Client: The target is the translation initiation factor IF-2 domain-containing protein from Candidatus Woesebacteria, and the sequence may cover only one of its domains. The binder is a nanobody. Residue numbers simply count along each chain as shown.

Target: MGKLKEGEIAVFLKAESLGSLEALLGSLPAGIIVVGAGAGDVSQSDVLNAKSLNARIFAFEVAVSANVAKLAESEGLHIEKFEVIYKLLERLGELLKKGQIEILGKAEILVTFPFNNKKVAGCKALEGKISKNDLIIVKRGEKEIGMARAVSMKRQKNELTEAKAGEEFGVIFEPQLDFEIGDVLVSVRK

Starting nanobody: QVQLVESGGGLVQAGGSLRLSCTASGYTFEKVADAWYRQAPGKERELVAAILKDGWTLYADSVKGRFTISRDNTKNTVSLQMDSLKPEDTAVYYCNAKFPSRRPRELDSFWGQGTQVTVSS

Structure prediction before any mutation:
């Protein structure tokens, strides 16, 4: 079993009948990877298989006994039950939106300078790359300080389109964030 | 005990050039950044140019394309080459060096005494 691509969601499907299962399989949005499927109530075997495949269980018109639910909880496995197919599909859409965030690169703020009533951050790229107009999440330890666009990037005298790991660069954010030395910039694709 | 000494200021006609130099002594840890600031009469001190450890530079819009900051690490000197000078560039110019601080998320900042640059029309 290969690894999931960024944004993909692995699911294990259980449905009341083979007909219901086929209808569900035919309706899945792009980005849902079915790693297992079957008819009938969710079994302990299903939980263990889904766990090993790192998948969520979606149960359509089937039961999940208390014993099975408890096993899933102890294994850290998500089981979600549905009686209406479009509610299940809506939930998959929600998960796909959350999984669309891709980390493109990281940088650290080394120094700040005052500049025209704003601050310019002097940074060093740590991994991946940071590009002009990227959406940047600023983190201070585990806390998210805010989110902004990198509206100007520079190296030496020149406007810069991207900075790769190991490179220093300056950045101006829009909106202005309350960043500090030591904050980590995480460039993302939403 | 870090000391910064500026030199190279003076009087020059519009369109002329000057080269400012700042020599640091009393060395401690590796510098994080060097910068030049200026303050004209009646105005607040403003950043002119900055240079980081690995050579990244930043310039104020008003001096971009005319001024060049450079560093000679063997002489522990930071220079500001100022070309195409305008009367608006008249100010006291200060060099600044930033070092790691014992306080988290702060830098220790040291300033020179300043050197006057006067650009006549």
């Amino acid at each position: 079993m290969g690894k999931l691509k960024e944004g993909e969601i692995a699911v294990f499907l259980k449905a009341e009948s083979l007909g219901s299962l086929e209808a569900l399989l035919g309706s899945l949005p792009a980005g849902i990877i079915v790693v297992g499927a079957g008819a009938g109530d969710v079994s302990q075997s299903d939980v263990l298989n889904a766990k090993s495949l790192n998948a969520r269980i979606f149960a359509f018109e089937v039961a999940v006994s208390a014993n099975v639910a408890k096993l899933a909880e102890s294994e850290g496995l998500h089981i979600e039950k549905f009686e209406v197919i479009y509610k299940l599909l809506e939930r998959l859409g929600e998960l796909l939106k959350k999984g669309q965030i891709e980390i493109l690169g990281k940088a650290e703020i080394l120094v700040t300078f005052p500049f025209n009533n704003k601050k310019v951050a002097g940074c060093k790229a740590l991994e991946g790359k940071i590009s002009k107009n990227d959406l940047i999440i600023v983190k201070r330890g585990e806390k998210e300080i805010g989110m902004a666009r990198a509206v100007s990037m520079k190296r030496q005298k020149n406007e810069l389109t991207e900075a790769k790991a190991g490179e220093e660069f300056g950045v101006i954010f829009e909106p202005q964030l309350d960043f500090e030395i030591g904050d980590v910039l995480v460039s993302v694709r939403k | 005990q870090v000391q910064l000494v500026e030199s190279g200021g003076g009087l020059v006609q519009a369109g002329g050039s000057l080269r400012l130099s700042c020599t640091a002594s009393g060395y401690t840890f590796e510098k994080v950044a060097d910068a030049w600031y200026r303050q004209a009469p009646g105005k607040e001190r403003e950043l002119v140019a900055a240079i980081l450890k690995d050579g990244w530079t930043l310039y104020a819009d008003s001096v971009k394309g005319r001024f060049t900051i450079s560093r000679d690490n063997t002489k522990n000197t930071v220079s500001l080459q100022m070309d195409s000078l305008k009367p608006e560039d008249t100010a006291v110019y200060y060099c600044n060096a930033k070092f790691p601080s014992r306080r988290p998320r702060e830098l220790d900042s040291f300033w020179g005494q300043g050197t006057q640059v006067t650009v006549s029309s």

No measured affinities stand behind anything said here: the structures and the binding outcomes alike are computed predictions.

Relative to the starting design, would Leu52Phe/Tyr59Leu, both in CDR2, be expected to raise or lower binding to the target?

Consultant: Lower it, most likely, and by a large margin. In the starting design, Leu52 lies against the target's Val111, Phe113, Gly122 and Glu168, while Tyr59 rests on the target's Lys157. With both replacements, the model can't place the binder reliably, so no new contacts can be read. One plausible reason is that phenylalanine's rigid ring fits less well than leucine in the space at 52. The starting design remains the best design so far.

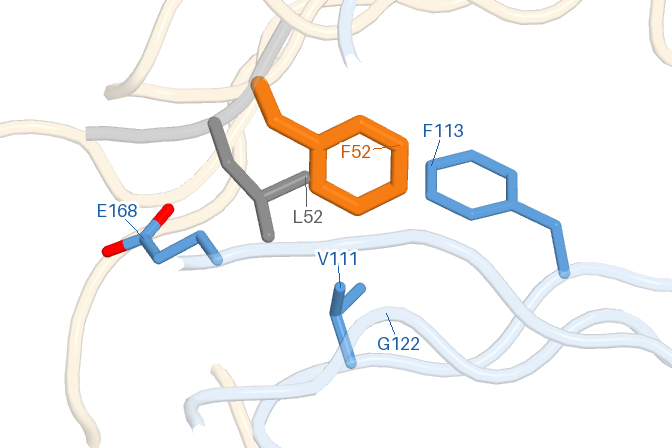
Leu52Phe in close-up, with the old side chain in gray, the new one in orange and the target's Val111, Phe113, Gly122 and Glu168 in blue. Dashes in these pictures mark polar contacts in a single prediction; the text follows the consensus of the predictions, so the two can differ.

Client: If you tried Lys53Glu/Phe99Tyr in the binder, one replacement in CDR2 and one in CDR3, what outcome for binding would you anticipate?

Consultant: A decline, according to the prediction, though not a collapse. Residue 53 only grazes the target's Glu168, as lysine or as glutamate, and residue 99 has no lasting target contact in either form. The visible loss is next door, where the binder's Asp54 gives up its salt bridge with the target's Lys124. A likely contributor is charge, since Glu53 brings a second acid close to Glu168. The starting design still leads.

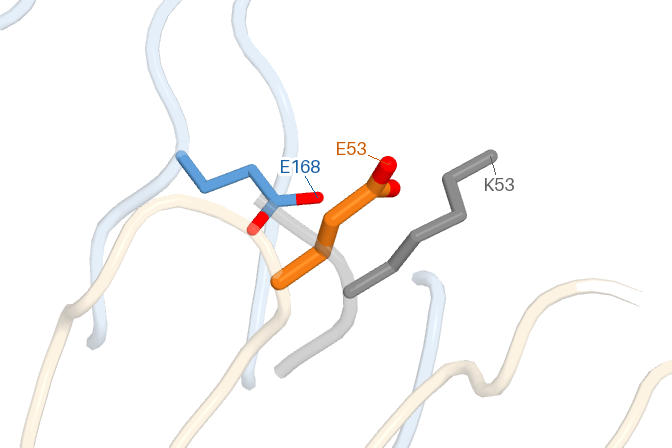
Lys53Glu in close-up, with the target's Glu168.

Client: Should I prioritize Leu58Gly/Tyr59Trp, two neighbors in CDR2, when choosing which binders to make?

Consultant: No, deprioritize it; predicted binding falls sharply. Leu58 normally sits against the target's Phe113 and Val120, and Tyr59 against Lys157. The variant has no dependable predicted pose. Glycine has no side chain to offer those two greasy target residues, which probably hurts, but the pair can't show how much Tyr59Trp adds. Neither replacement is kept.

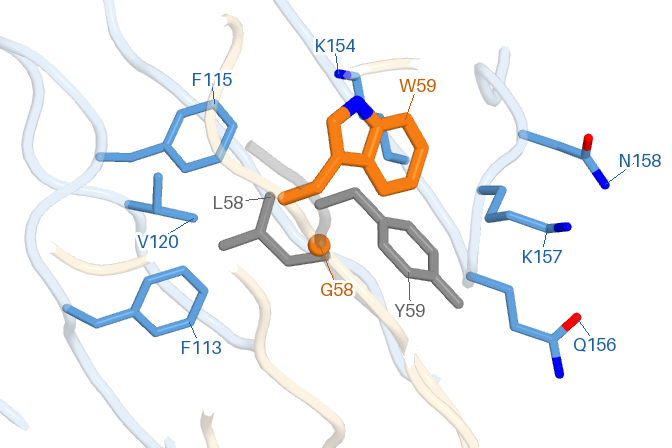
Leu58Gly and Tyr59Trp in close-up, with target residues including Phe113, Val120 and Lys157.

Client: I would appreciate it if you could let me know whether the Ala33Lys/Leu52Gly substitution, in CDR1 and CDR2, tends to improve or spoil binding to the target.

Consultant: It tends to spoil it, and the predicted drop is large. Ala33 makes only a light touch on the target's Phe113, whereas Leu52 reaches Val111, Phe113, Gly122 and Glu168. No convincing placement emerges for the variant. Its likely weakness is the loss of a greasy side chain at 52 together with a charged one arriving near Phe113. The starting design stays in front.

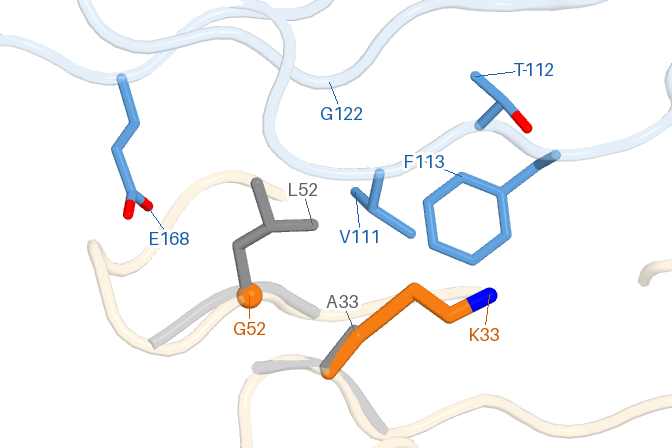
Ala33Lys and Leu52Gly, with the variant laid onto the earlier design's pose and the target's Val111, Thr112, Phe113, Gly122 and Glu168 drawn.

Client: Any binding benefit from Thr57Asn/Leu107Trp, in CDR2 and CDR3?

Consultant: None predicted. It's a serious liability. The side chain of Thr57 hydrogen-bonds to the backbone of the target's Gln156, and Leu107 nestles against Val111 and Ile181. Once both are replaced, the binding mode is no longer predicted with confidence. Tryptophan is much larger than leucine and may not fit beside Val111 and Ile181, though Thr57Asn could share the blame. Both replacements are dropped.

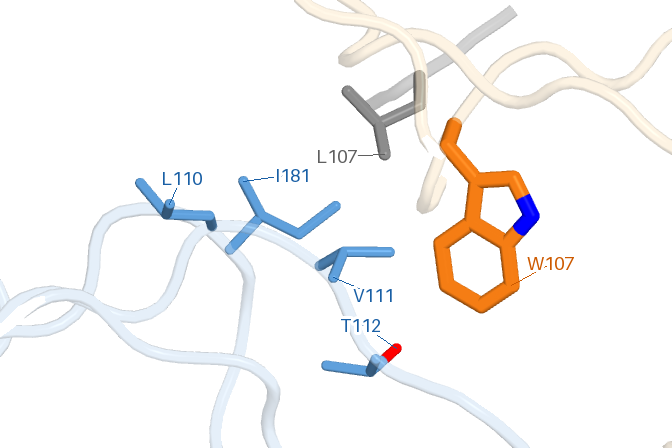
Leu107Trp, with the variant laid onto the earlier design's pose and the target's Leu110, Val111, Thr112 and Ile181 drawn.

Client: Relative to the best design so far, would Asp54Glu/Lys98Arg, in CDR2 and CDR3, be expected to raise or lower binding?

Consultant: Raise it, most likely. Glu54 keeps its backbone hydrogen bond to the target's Glu168 but loses the salt bridge that Asp54 makes with Lys124. Meanwhile, Lys98 rests on Val111, while the side chain of Arg98 hydrogen-bonds to the backbone of Thr112. The backbone of Gly55 also gains a hydrogen bond to Glu168. These new hydrogen bonds may outweigh the lost salt bridge, but the pair doesn't reveal which replacement matters more. Both are carried forward in the new best design so far.

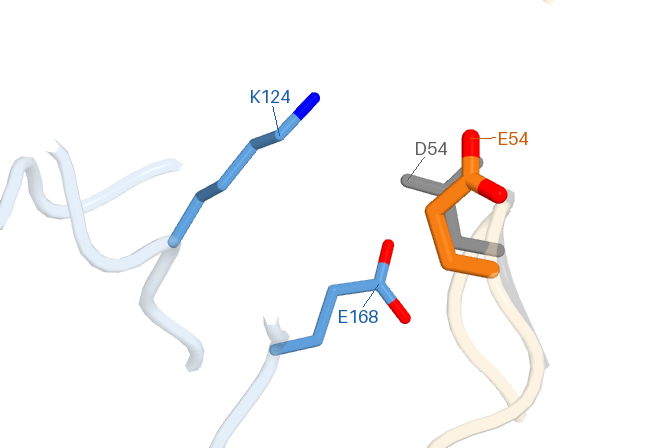
Asp54Glu in close-up, with the target's Lys124 and Glu168.

Client: If you tried Lys53Arg/Gly55Tyr, both in CDR2, what outcome for binding would you anticipate?

Consultant: A steep decline, by the prediction. Lys53 hardly meets the target's Glu168, while the backbone of Gly55 hydrogen-bonds to that same residue. The variant's pose is too uncertain to interpret. Lys53Arg keeps the positive charge, so the likelier problem is a bulky tyrosine where glycine has no side chain at all. That remains a guess, because the two changes come together. The design with Glu54 and Arg98 still leads.

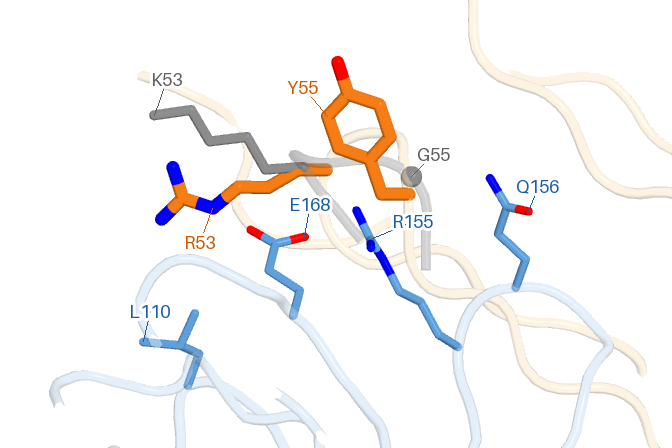
Lys53Arg and Gly55Tyr in close-up, with the target's Leu110, Arg155, Gln156 and Glu168.

Client: Should I prioritize Leu52Tyr/Leu107Pro, in CDR2 and CDR3, when choosing which binders to make?

Consultant: No, deprioritize it; a large loss of binding is predicted. The nanobody settles in a different pose. Tyr52 lies against the target's Leu25 instead of Val111, Phe113, Gly122 and Glu168, and Pro107 holds no steady contact, where Leu107 touches Val111 and Ile181. Swapping two greasy leucines for a larger, more polar tyrosine and a rigid proline probably weakens the hold on the original site. Neither replacement is retained.

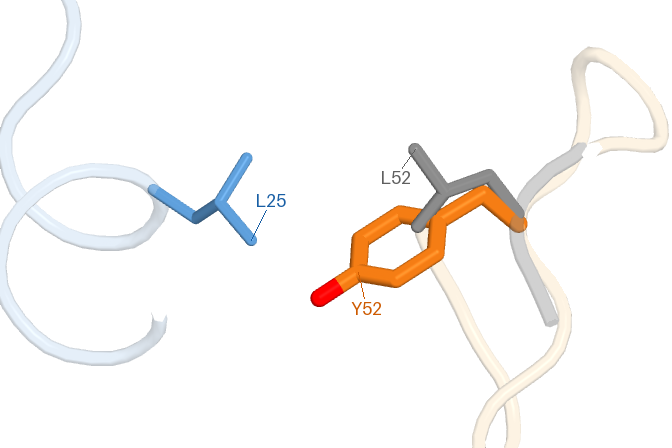
Leu52Tyr in close-up, with the old binder laid onto the new pose and the target's Leu25 drawn.

Client: I would appreciate it if you could let me know whether the Leu52Met/Trp56Met substitution, entirely within CDR2, tends to improve or spoil binding.

Consultant: It tends to improve it, by the prediction. Met52 keeps all of Leu52's contacts and adds the target's Leu110. Met56 holds the same neighbors as Trp56, namely Arg155, Glu168, Phe169 and Gly170, along with the backbone hydrogen bond to Glu168. Elsewhere, Ala33 now rests on Phe113, and the backbones of Thr57 and the target's Arg155 hydrogen-bond. Methionine is greasy and flexible, which may help it follow this surface, but the gain belongs to the pair. Both methionines join Glu54 and Arg98 in the best design so far.

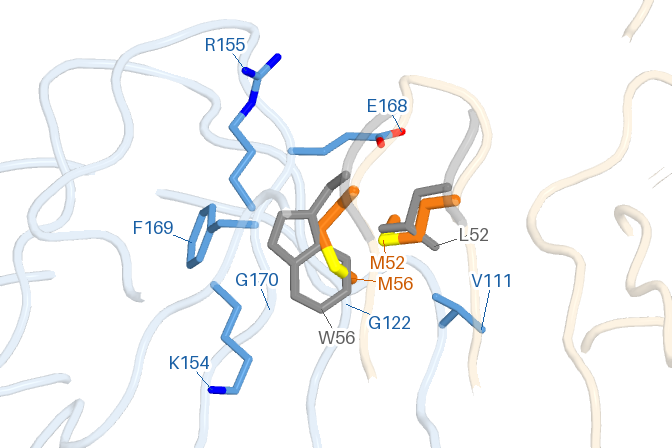
Leu52Met and Trp56Met in close-up, with target residues including Val111, Gly122, Arg155, Glu168 and Phe169.

Client: Any binding benefit from Lys53His/Leu107Met, in CDR2 and CDR3?

Consultant: None; the prediction makes it a heavy liability. Lys53 still has only a marginal contact with Glu168, and Leu107 sits against Val111 and Ile181. The new complex can't be modelled with confidence. Methionine is greasy like leucine, so the old contacts don't explain the size of this loss, nor do they separate the two replacements. The best design so far is unchanged.

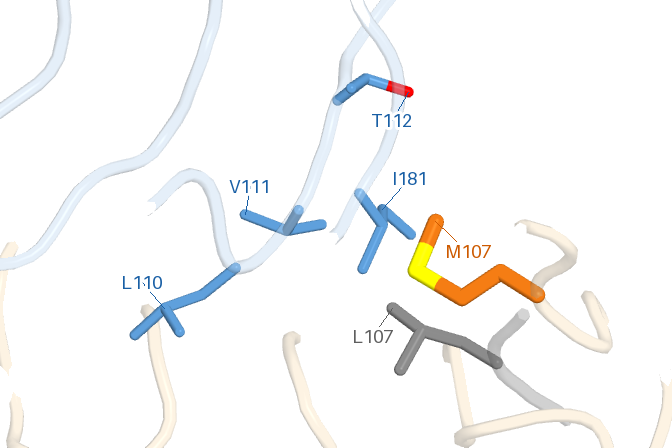
Leu107Met in close-up, with the target's Leu110, Val111, Thr112 and Ile181.

Client: Relative to the best design so far, would Gly55His/Arg105Gly, in CDR2 and CDR3, be expected to raise or lower binding?

Consultant: Lower it, most likely, and by a lot. Arg105 does several jobs at once: it forms a salt bridge with the target's Asp183, its side chain hydrogen-bonds to the backbone of Ile181, and it lies along Arg140, Ile181 and Gly182. Gly55 contributes its backbone hydrogen bond to Glu168. The variant yields no reliable pose. Glycine can't supply a charge for Asp183, a probable reason for the loss, even if Gly55His also contributes. Arg105 and Gly55 both stay.

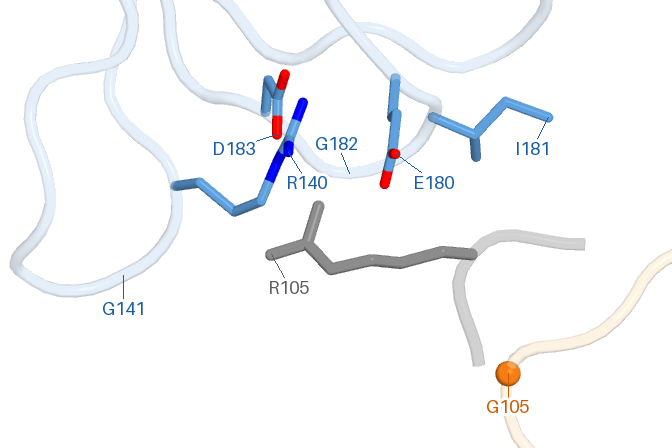
Arg105Gly, with the variant laid onto the earlier design's pose and target residues including Arg140, Ile181 and Asp183 drawn.

Client: If you tried Leu58Met/Leu107Tyr, again in CDR2 and CDR3, what outcome for binding would you anticipate?

Consultant: A marked decline, as predicted. In the best design so far, Leu58 touches the target's Phe113, Phe115, Val120 and Lys154, and Leu107 touches Val111 and Ile181. With both changed, the predicted arrangement is unreliable. Tyrosine is larger and more polar than leucine, which may suit the greasy surroundings of 107 poorly. Leu58Met is a milder change, and its share is unknown. Both leucines remain.

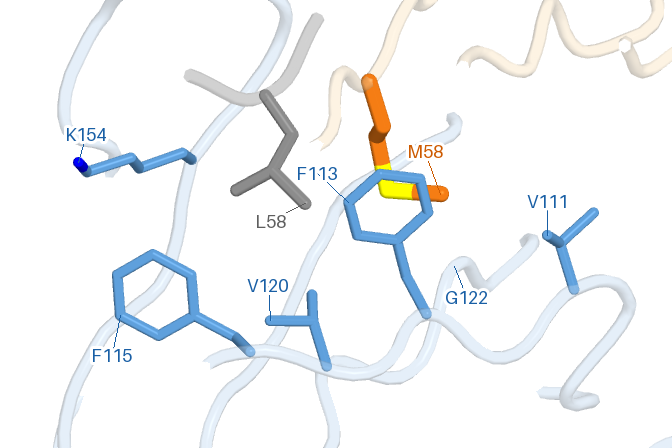
Leu58Met in close-up, with target residues including Phe113, Phe115, Val120 and Lys154.

Client: Should I prioritize Gly55His/Thr57Asn, both in CDR2, when choosing which binders to make?

Consultant: No, deprioritize it; predicted binding falls, though less drastically than when the pose is lost. Here the contacts can be read. The backbone hydrogen bond from residue 55 moves from the target's Glu168 to Gln156, and that of residue 57 moves from Arg155 to Gln156. The side-chain hydrogen bond from Thr57 to the backbone of Gln156 disappears, and Met56 no longer touches Glu168. Leu47 gains Pro114. The lost contacts near Glu168 and Arg155 probably outweigh that gain. Neither replacement is adopted.

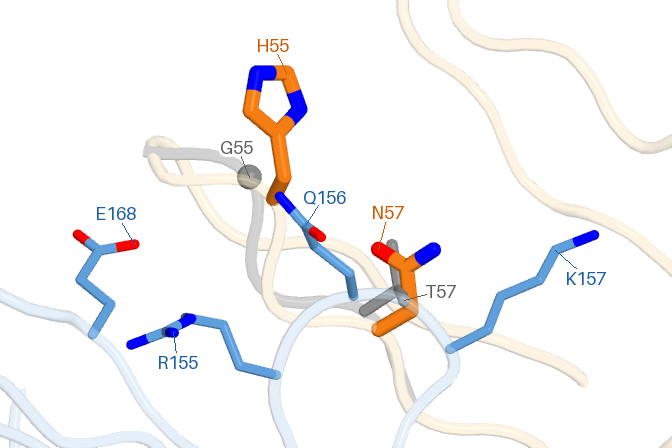
Gly55His and Thr57Asn in close-up, with the target's Arg155, Gln156, Lys157 and Glu168.

Client: I would appreciate it if you could let me know whether the Glu54Lys/Arg105His substitution, in CDR2 and CDR3, tends to improve or spoil binding.

Consultant: It tends to spoil it, with a large predicted loss. Glu54 rests on the target's Glu168 and hydrogen-bonds to it through its backbone, while Arg105 holds Asp183 and Ile181. The model finds no firm placement for the variant. Histidine is shorter than arginine and usually carries less positive charge, so a weaker grip on Asp183 is a reasonable suspicion. The contacts don't explain what Glu54Lys adds, since a positive charge near Glu168 might even seem welcome. The best design so far stands.

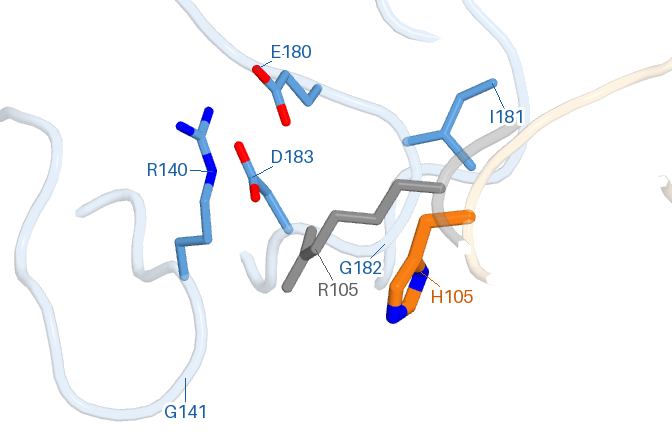
Arg105His, with the variant laid onto the earlier design's pose and target residues including Arg140, Ile181 and Asp183 drawn.

Client: Any binding benefit from Arg105Pro/Leu107Phe, both in CDR3?

Consultant: None is predicted. It's a major liability. This variant alters both the charged contact with the target's Asp183 and the greasy one with Val111 and Ile181, and its pose can't be trusted. Proline has no charge to pair with Asp183, which likely costs binding whatever Leu107Phe does. Arg105 and Leu107 are kept.

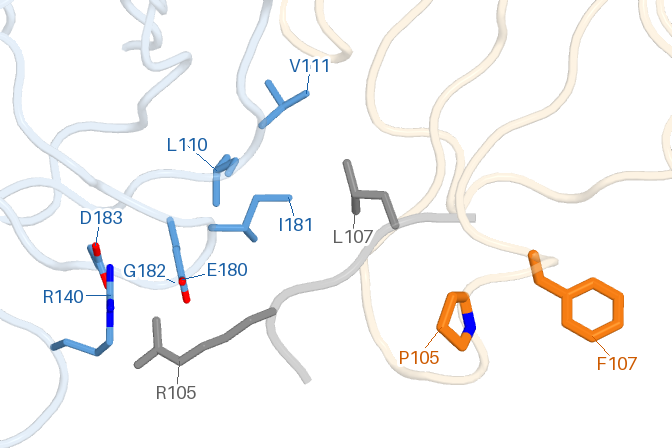
Arg105Pro and Leu107Phe, with the variant laid onto the earlier design's pose and target residues including Val111, Ile181 and Asp183 drawn.

Client: Relative to the best design so far, would Ala33Gly/Tyr59Phe, in CDR1 and CDR2, be expected to raise or lower binding?

Consultant: Lower it, most likely, and severely. Ala33 rests on the target's Phe113, and Tyr59 has just a slight contact with Phe115 and Lys157. The variant's pose is left unresolved. Each replacement removes something small: a methyl group at 33 and a polar hydroxyl at 59. Either loss could matter, but such modest contacts don't readily explain so large a fall. Both original residues stay.

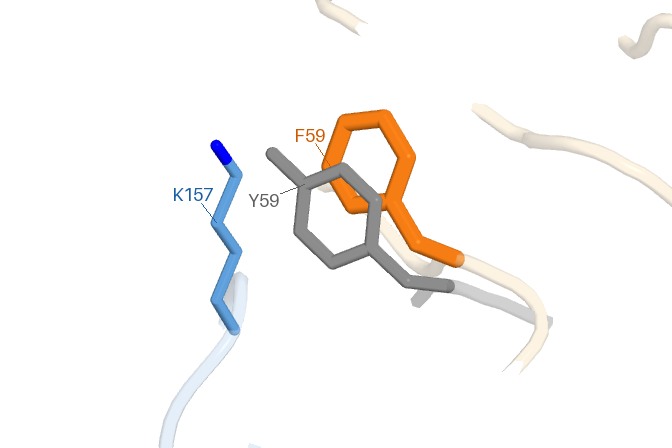
Tyr59Phe in close-up, with the target's Lys157.

Client: If you tried Phe29Gly/Glu106Gln, in CDR1 and CDR3, what outcome for binding would you anticipate?

Consultant: An improvement, by the prediction. Neither position has a steady target contact before or after the change, and the one recorded difference is a loss: Met52 no longer touches the target's Phe113. The contacts therefore don't explain the gain, and nothing separates the two replacements. Both are carried forward.

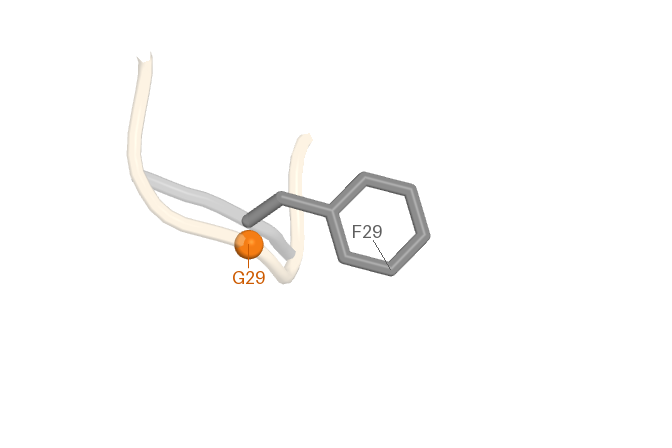
Phe29Gly in close-up, with no target residue near enough to be drawn.

Client: Which design is the overall best, then?

Consultant: The one just described, carrying Phe29Gly, Leu52Met, Asp54Glu, Trp56Met, Lys98Arg and Glu106Gln. It is predicted to bind far better than the starting design, and its modelled interface is confident.

Final nanobody: QVQLVESGGGLVQAGGSLRLSCTASGYTGEKVADAWYRQAPGKERELVAAIMKEGMTLYADSVKGRFTISRDNTKNTVSLQMDSLKPEDTAVYYCNARFPSRRPRQLDSFWGQGTQVTVSS

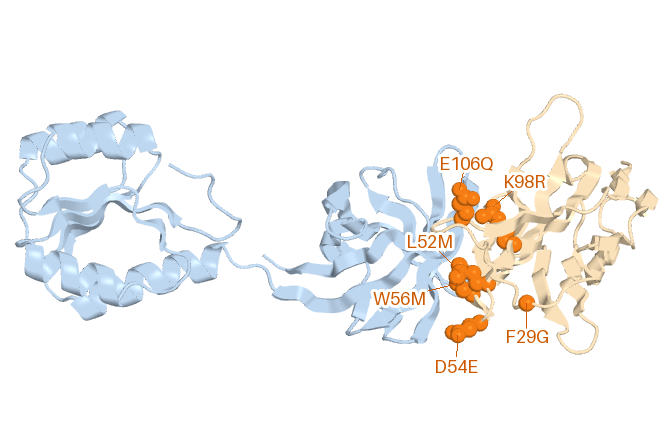
The whole final complex, with the target in pale blue, the binder in pale orange and the side chains that differ from the start as orange spheres.

Client: What does this target want from a binder?

Consultant: The predictions favor greasy side chains over the patch around the target's Val111, Phe113 and Val120. At 52, leucine and methionine both serve, while variants with phenylalanine, tyrosine or glycine fail. Leucine looks best kept at 58 and 107: every variant that changes either one falls sharply, methionine included, though always with a second replacement. Small Ala33 is also worth keeping beside Phe113.

Along the target's Lys154 to Gln156 and Glu168 to Gly170, the predictions favor a CDR2 that keeps its backbone hydrogen bonds. That argues for Gly55 and Thr57, and against bulk at 55. Position 56 accepts tryptophan or methionine, and 54 accepts aspartate or glutamate. Tyr59 is best left alone, as is Lys53, although its own contact is slight.

In CDR3, Arg105 appears to be the charged anchor, facing Asp183 and Ile181. Glycine, histidine and proline there all accompany large losses. Arg98 offers a hydrogen bond to the backbone of Thr112.

Avoid giving up the greasy contacts or the positive charge at 105. Treat the single-residue lessons as provisional, because every variant changes two positions at once. Positions 29 and 106 add a caution: a predicted gain can come from residues that don't touch the target.